Client: The chemical problem is a surface that mixes greasy and charged groups: exposed aromatic rings and a proline lie beside lysines and arginines. A binder has to cover the rings without bringing the wrong charge or wasting the polar edge. The target is a histidine kinase from a Planctomycetaceae bacterium, possibly one domain of it, and the binder is a nanobody.
Target sequence: MSENLRFFTSRKHPVWAPIDIAEVVQESLKRVRAYQARRNVHVRCDPLTSVFAYGDQEWITMAVTNLLENAIEHTPSESHYRVTVDVDSRKTRVLVEDQGPGITPGSEYQIFKPFYTTQPGATGLGLANVRRVIEIHGGGIQVANMEHGGALFILKLPRIQAQQAA
Starting nanobody, the first parent sequence: QVQLQESGGGLVQAGGSLRLSCAGSGRTLSTFVLAWFRQAPGKEREFVSSISWDGSFTVYRDSVKGRFTIARDNAANAVYLQMNSLKPEDTAVYYCAAFDPSTFGLYWGQGTQVTVSS

The two are predicted to dock like this:
Amino acid sequence: MSENLRFFTSRKHPVWAPIDIAEVVQESLKRVRAYQARRNVHVRCDPLTSVFAYGDQEWITMAVTNLLENAIEHTPSESHYRVTVDVDSRKTRVLVEDQGPGITPGSEYQIFKPFYTTQPGATGLGLANVRRVIEIHGGGIQVANMEHGGALFILKLPRIQAQQAA
Amino acid sequence: QVQLQESGGGLVQAGGSLRLSCAGSGRTLSTFVLAWFRQAPGKEREFVSSISWDGSFTVYRDSVKGRFTIARDNAANAVYLQMNSLKPEDTAVYYCAAFDPSTFGLYWGQGTQVTVSS
């Protein structure tokens, strides 16, 4: 029986608009609040400054939500994950740091393939969905292990310049 | 809509082999990523193996690597799991899964029981 993901079946194509990534992150944090509580995991998120991208707000919010769910799943109980929004020269970025075991060296590519999971009860589709959504929006996602442990996920979207954000 | 039906399960002695089949209907599976999962009594459902839409990339959980082989046959609209050197810890209900990357649709079969006796 299909467990159908309604995430994209009600919309076959993105509805493109200027979107504020700070609002996306705030909404995604609201969506994961119950899961955070069940796992007794905390978020650290510095005050968010508006940063703009062009895309479908709901699609990108679901992608960020999936990324946060991944961080909550891998962060030990009573510990925290961190969310940061910043810019580099060409991209708006959402950075998510967890306190988990990190990723197996050499698997940086495979963790984004559908069904790739070692977690009981998981389908392994969350990161594949993130990658697909972000690539449709002209962006990318990558992962690295942090020196102090845990993984850092970097979600990148093309910036809207101030003259394009209108 | 996609419907998936597994078959080929049964009782087998340790060291034996089984071949599971999963037939799709309603839509062709030729663009889907296909996978097998399993669930032992009292445990969470766990990933076993997956195969990309064109068959070029396969993934196996470590505990089955070298013993299980996933294959797809798009003309038959089916995916298979050849299970060799079976162990009692392979005892589970095996589920077929199909993921459509274009719509993000995920579909599950009803499961087929595999029991490996020592």

Consultant: Numbering runs straight along each chain, not by an antibody scheme. The structures and binding effects we discuss are all computed; none is a laboratory measurement. The starting nanobody has no reliably predicted placement on the kinase, so its contacts can't be read at the outset.

Client: The first candidate carries the mutation Gly105 to Lys, in CDR3. Glycine has no side chain, and its surroundings are unclear in the parent sequence. What does lysine do?

Consultant: Computed binding goes down, and the parent sequence stays unchanged. Lys105 has no dependable contacts either. A possible reason is that a long side chain is hard to accommodate where glycine leaves room.

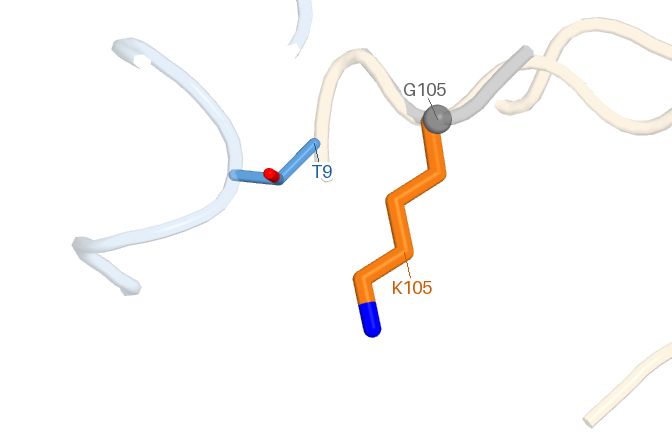
Close-up of Gly105 to Lys, with the old side chain in gray, the new one in orange and the target's Thr9 in blue. Each close-up shows one of several predicted models, with close polar atoms joined by dashes; the description keeps to bonds found in a majority of the models.

Client: Next to it in CDR3 is Leu106, also without a trustworthy contact. How does Leu106 to Ile fare?

Consultant: It lowers computed binding, so leucine stays. The placement of Ile106 remains uncertain. Both side chains are nonpolar and of equal size, differing only in where they branch, and the contacts don't explain the drop.

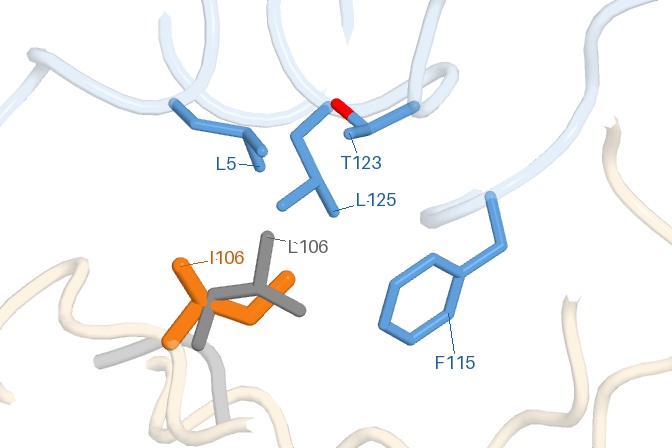
Close-up of Leu106 to Ile, with the target's Leu5, Phe115, Thr123 and Leu125.

Client: Now a polar replacement at the same CDR3 position: Leu106 to Asn. The leucine's partners are still unknown.

Consultant: Down again for computed binding, and the parent sequence is kept. No contact of Asn106 can be trusted. Asparagine's polar amide probably suits a greasy neighborhood less well than leucine does.

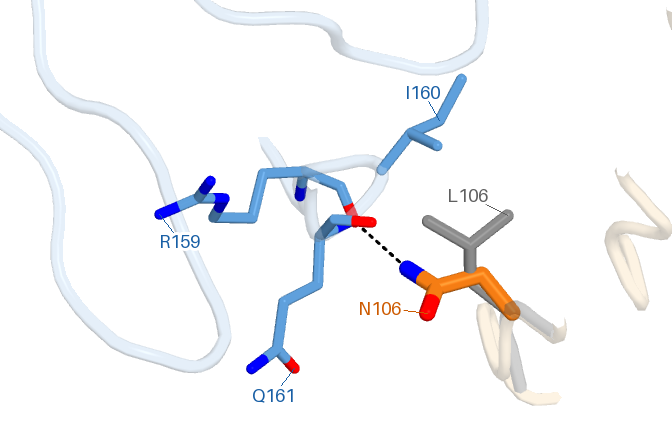
Close-up of Leu106 to Asn, the old binder laid onto the new pose, with the target's Arg159, Ile160 and Gln161.

Client: Moving to CDR2, the mutation is Ser50 to Arg. Serine is small and polar, with no contact that can be assigned yet. Does a large, positive side chain help?

Consultant: No, computed binding goes down and Ser50 remains. Arg50 isn't placed reliably. Since the target surface already carries lysines and arginines, another positive charge may be unwelcome, though no contact confirms it.

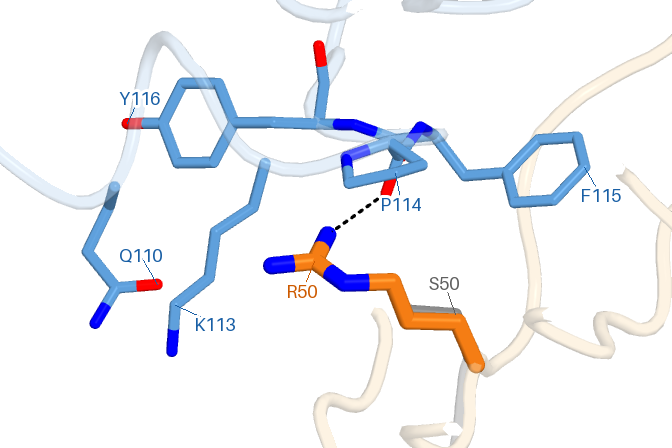
Close-up of Ser50 to Arg, with the target's Gln110, Lys113, Pro114, Phe115 and Tyr116.

Client: Back in CDR3, the candidate is Leu106 to Val, a shorter nonpolar side chain. The leucine it replaces still has no clear partner.

Consultant: Computed binding goes up, and Val106 joins the parent sequence. It now lies against the target's Phe115 and Leu125. A compact greasy side chain plausibly suits these nonpolar neighbors, although that doesn't account for isoleucine's poorer result.

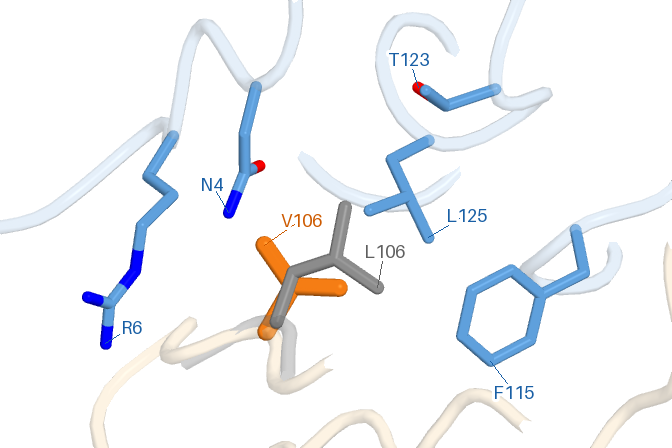
Close-up of Leu106 to Val, with the target's Asn4, Arg6, Phe115, Thr123 and Leu125.

Client: With Val106 in place, consider Gly105 to Phe. The CDR3 glycine makes no consistent contact with the kinase. Can an aromatic ring find something there?

Consultant: Computed binding goes down, and glycine is retained. The model gives Phe105 no dependable partner. As with lysine, bulk at this position may be the difficulty.

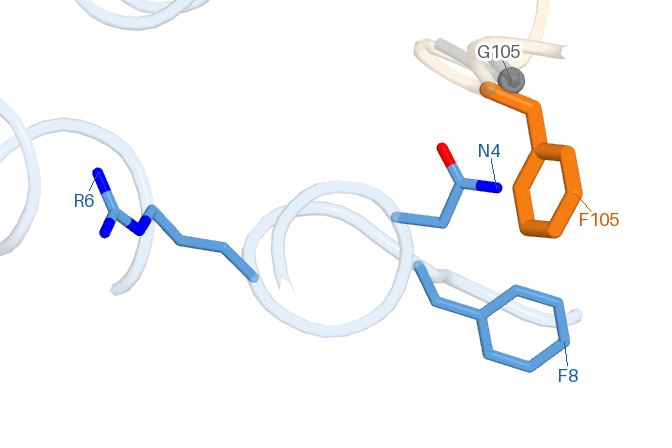
Close-up of Gly105 to Phe, with the target's Asn4, Arg6 and Phe8.

Client: In CDR1, Val33 rests on the target's Pro114 and Phe115. The mutation is Val33 to Tyr, which swaps a small greasy side chain for a large aromatic one.

Consultant: This one raises computed binding, so Tyr33 is carried forward with Val106. Tyr33 meets the same two residues, Pro114 and Phe115. Elsewhere, Ser50 gains contact with Phe115 and Phe57 with Gln110, while Phe47 gives up Tyr116 and Val106 gives up Phe115. The likely benefit is a broader aromatic surface against proline and phenylalanine.

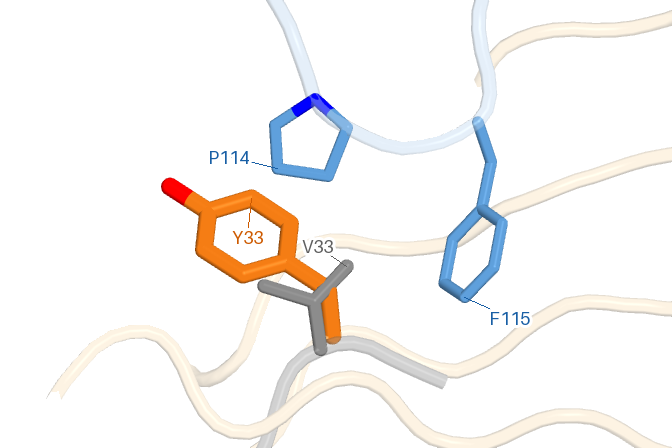
Close-up of Val33 to Tyr, with the target's Pro114 and Phe115.

Client: Phe104, in CDR3, sits among the target's Trp59, Arg132 and Val133. What follows from Phe104 to Arg?

Consultant: Computed binding goes down, and Phe104 stays in the parent sequence. Arg104 touches the target's Phe7 instead of its former three partners, and Phe47 picks up Thr117. A positive side chain is probably a poor replacement for a ring beside Trp59 and the positively charged Arg132.

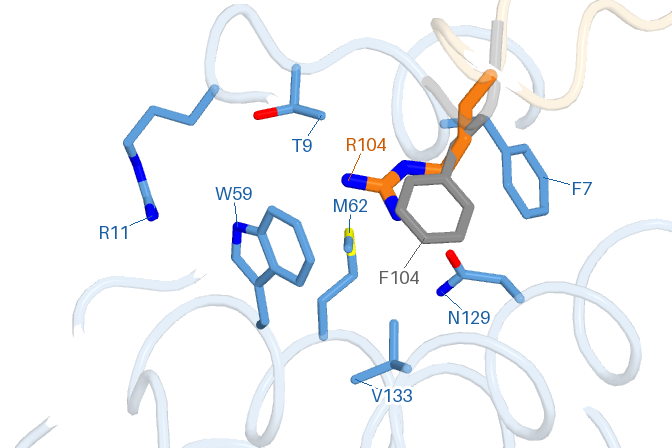
Close-up of Phe104 to Arg, with the target's Phe7, Thr9, Arg11, Trp59, Met62, Asn129 and Val133.

Client: Tyr33 of CDR1 now covers Pro114 and Phe115. The next mutation is Tyr33 to Gly, which removes the side chain altogether.

Consultant: Computed binding goes down sharply, and Tyr33 is kept. With glycine, the nanobody's placement is no longer predicted with confidence. The simplest inference is that the lost ring leaves Pro114 and Phe115 less well covered.

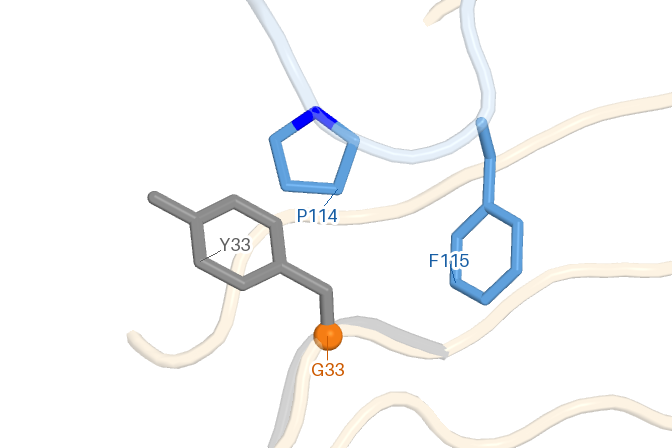
Close-up of Tyr33 to Gly, the variant laid onto the parent's pose, with the target's Pro114 and Phe115.

Client: Thr103, in CDR3, makes only a marginal contact with the target's Phe8. How does Thr103 to Ile compare?

Consultant: Computed binding is essentially unchanged, so the parent sequence keeps threonine. Ile103 reaches Lys12, and Val106 regains Phe115. The greasy part of isoleucine may lie along lysine's carbon chain, but these extra contacts bring no computed gain.

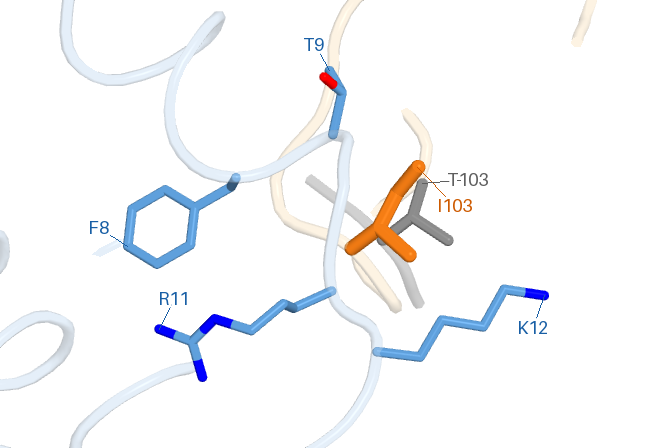
Close-up of Thr103 to Ile, with the target's Phe8, Thr9, Arg11 and Lys12.

Client: In this parent sequence, Val106 in CDR3 touches the target's Asn4, Leu5 and Leu125. If a compact greasy group works there, what about a much bigger one, Val106 to Trp?

Consultant: A steep fall: computed binding goes far down, and valine remains. Trp106 leaves the complex without a reliable placement. Its large double ring is probably too big for the space that valine fills.

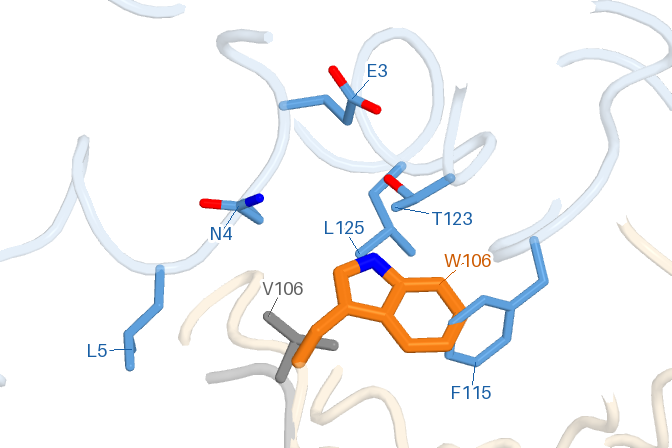
Close-up of Val106 to Trp, the variant laid onto the parent's pose, with the target's Glu3, Asn4, Leu5, Phe115, Thr123 and Leu125.

Client: Return to Phe104 in CDR3, against Trp59, Arg132 and Val133. This mutation is Phe104 to Thr, which is small and uncharged.

Consultant: Computed binding goes down by a wide margin, and Phe104 holds its place. No confident contacts survive for Thr104. Threonine has neither the size nor the aromatic ring to replace phenylalanine, which is the likely reason.

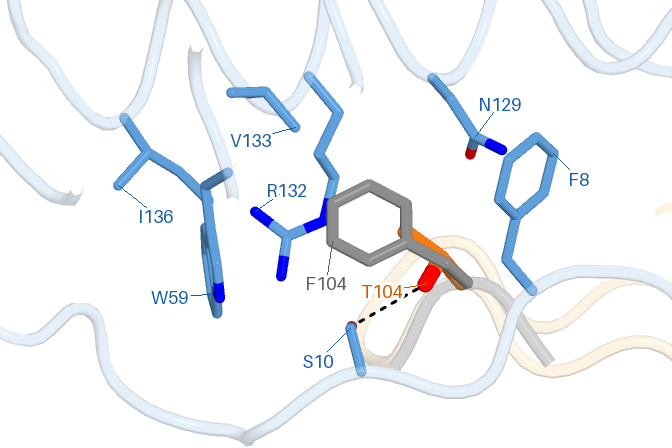
Close-up of Phe104 to Thr, with the target's Phe8, Ser10, Trp59, Asn129, Arg132, Val133 and Ile136.

Client: Gly105, in CDR3, barely meets the target's Leu5. Tyrosine offers a ring plus a hydroxyl, so how does Gly105 to Tyr do?

Consultant: Computed binding goes down, and Gly105 stays. Yet Tyr105 does find Thr9, while Phe47 gains Thr117 and Val106 gains Phe115. More contacts don't mean a better prediction here; the cost of bulk in place of glycine is a reasonable guess, consistent with lysine and phenylalanine.

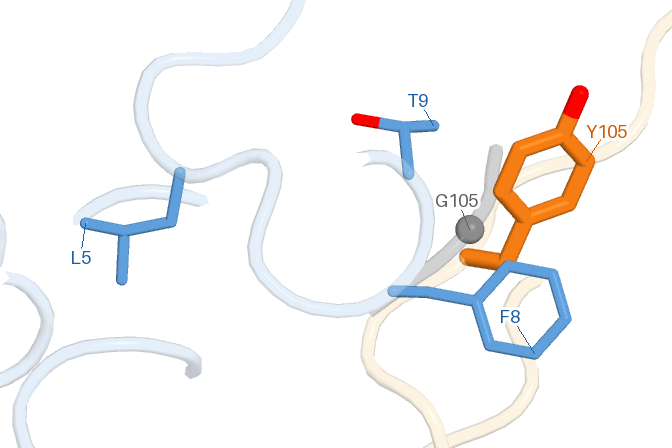
Close-up of Gly105 to Tyr, with the target's Leu5, Phe8 and Thr9.

Client: Does Phe104 need to be aromatic, or merely greasy? Phe104 to Ile tests that in CDR3, where the ring touches Trp59, Arg132 and Val133.

Consultant: Computed binding goes sharply down, so phenylalanine is kept. Ile104 has no trustworthy placement. Because isoleucine is nonpolar too, greasiness alone seems insufficient; the flat aromatic ring probably matters.

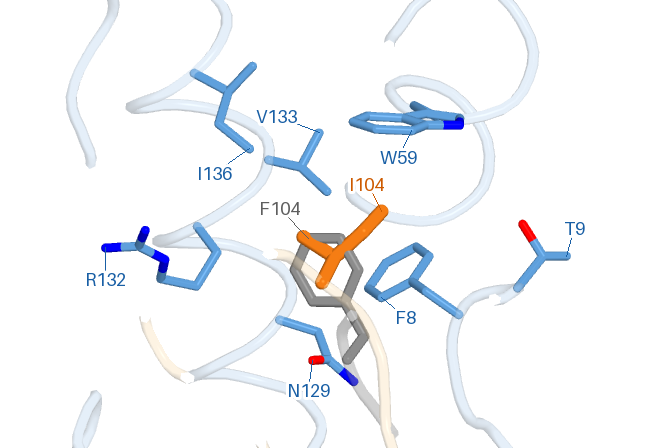
Close-up of Phe104 to Ile, with the target's Phe8, Thr9, Trp59, Asn129, Arg132, Val133 and Ile136.

Client: Another CDR3 ring, Phe99, lies against the target's Pro114, Phe115 and Leu125. The mutation is Phe99 to Met, which stays greasy but becomes flexible.

Consultant: Computed binding drops heavily, and Phe99 remains. Met99's contacts can't be assigned with confidence. Methionine probably can't stand in for a rigid ring beside Pro114 and Phe115.

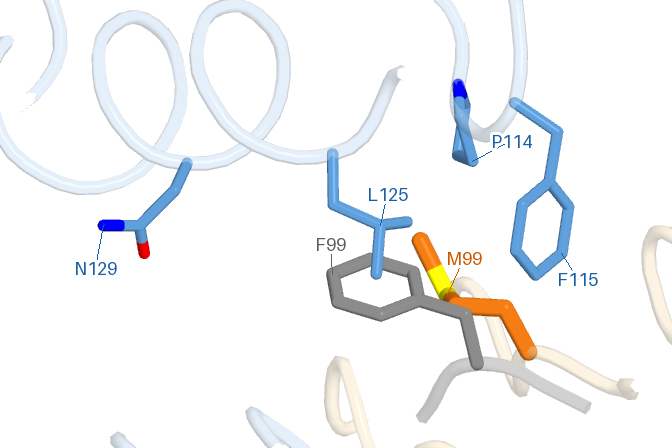
Close-up of Phe99 to Met, with the target's Pro114, Phe115, Leu125 and Asn129.

Client: In CDR2, Phe57 touches the target's Gln110 and Lys113. The mutation Phe57 to Asp gives up a ring for a small negative charge.

Consultant: Computed binding goes up by a large margin, and Asp57 enters the parent sequence. It stays against Lys113 and forms a salt bridge with it, while the contact with Gln110 is gone. Phe47 regains Tyr116 and Phe99 adds Asn129. The attraction between opposite charges is the likely main reason.

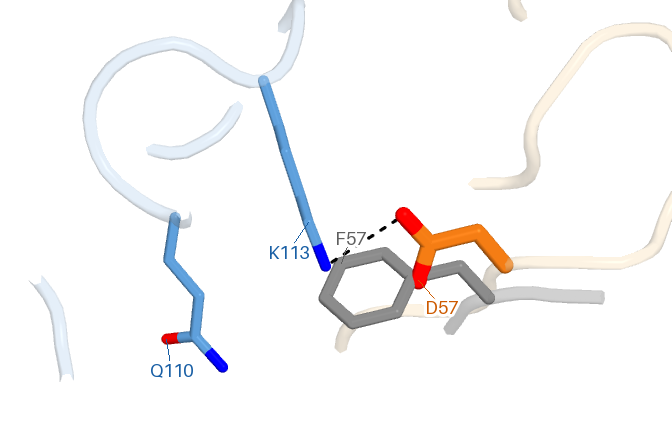
Close-up of Phe57 to Asp, with the target's Gln110 and Lys113.

Client: Which sequence stands best overall?

Consultant: The one carrying Val33 to Tyr, Phe57 to Asp and Leu106 to Val. Its computed binding is far above the starting nanobody's, and its predicted interface is moderately confident. Whether it really binds is unknown.
Best sequence: QVQLQESGGGLVQAGGSLRLSCAGSGRTLSTFYLAWFRQAPGKEREFVSSISWDGSDTVYRDSVKGRFTIARDNAANAVYLQMNSLKPEDTAVYYCAAFDPSTFGVYWGQGTQVTVSS

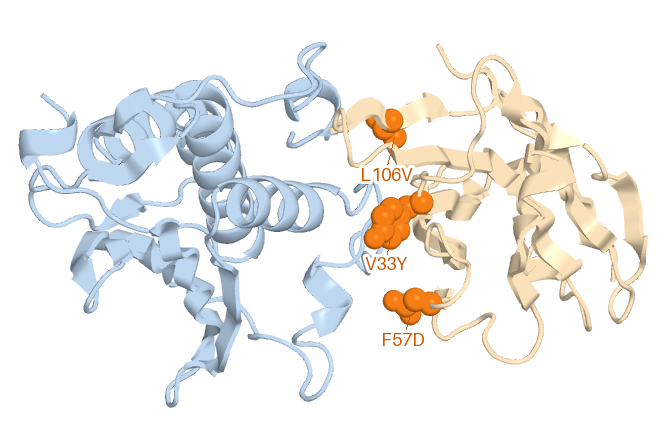
The whole complex, with the target in pale blue, the nanobody in pale orange, and the side chains that differ from the start as orange spheres.

Client: So what does this target want from a binder?

Consultant: The predictions favor aromatic side chains over the greasy center. Tyr33 and Phe99 cover Pro114 and Phe115, and Phe99 also reaches Leu125 and Asn129. Phe104 sits among Phe7, Trp59, Asn129, Arg132 and Val133; arginine, threonine and isoleucine all do worse there, the last two by far.

Position 106 favors compact, nonpolar valine near Asn4, Phe115 and Leu125. Avoid tryptophan's bulk and asparagine's polarity there, and treat isoleucine's poor showing as unexplained. Keep glycine at 105, since lysine, phenylalanine and tyrosine all lower computed binding.

At the edge, position 57 favors a negative charge facing Lys113. Arginine at position 50 is best avoided, though the reason is less certain. Position 103 tolerates threonine or isoleucine about equally. Around these, the unchanged framework residues Phe37 and Phe47 also rest on Phe115, but no mutation tests their share.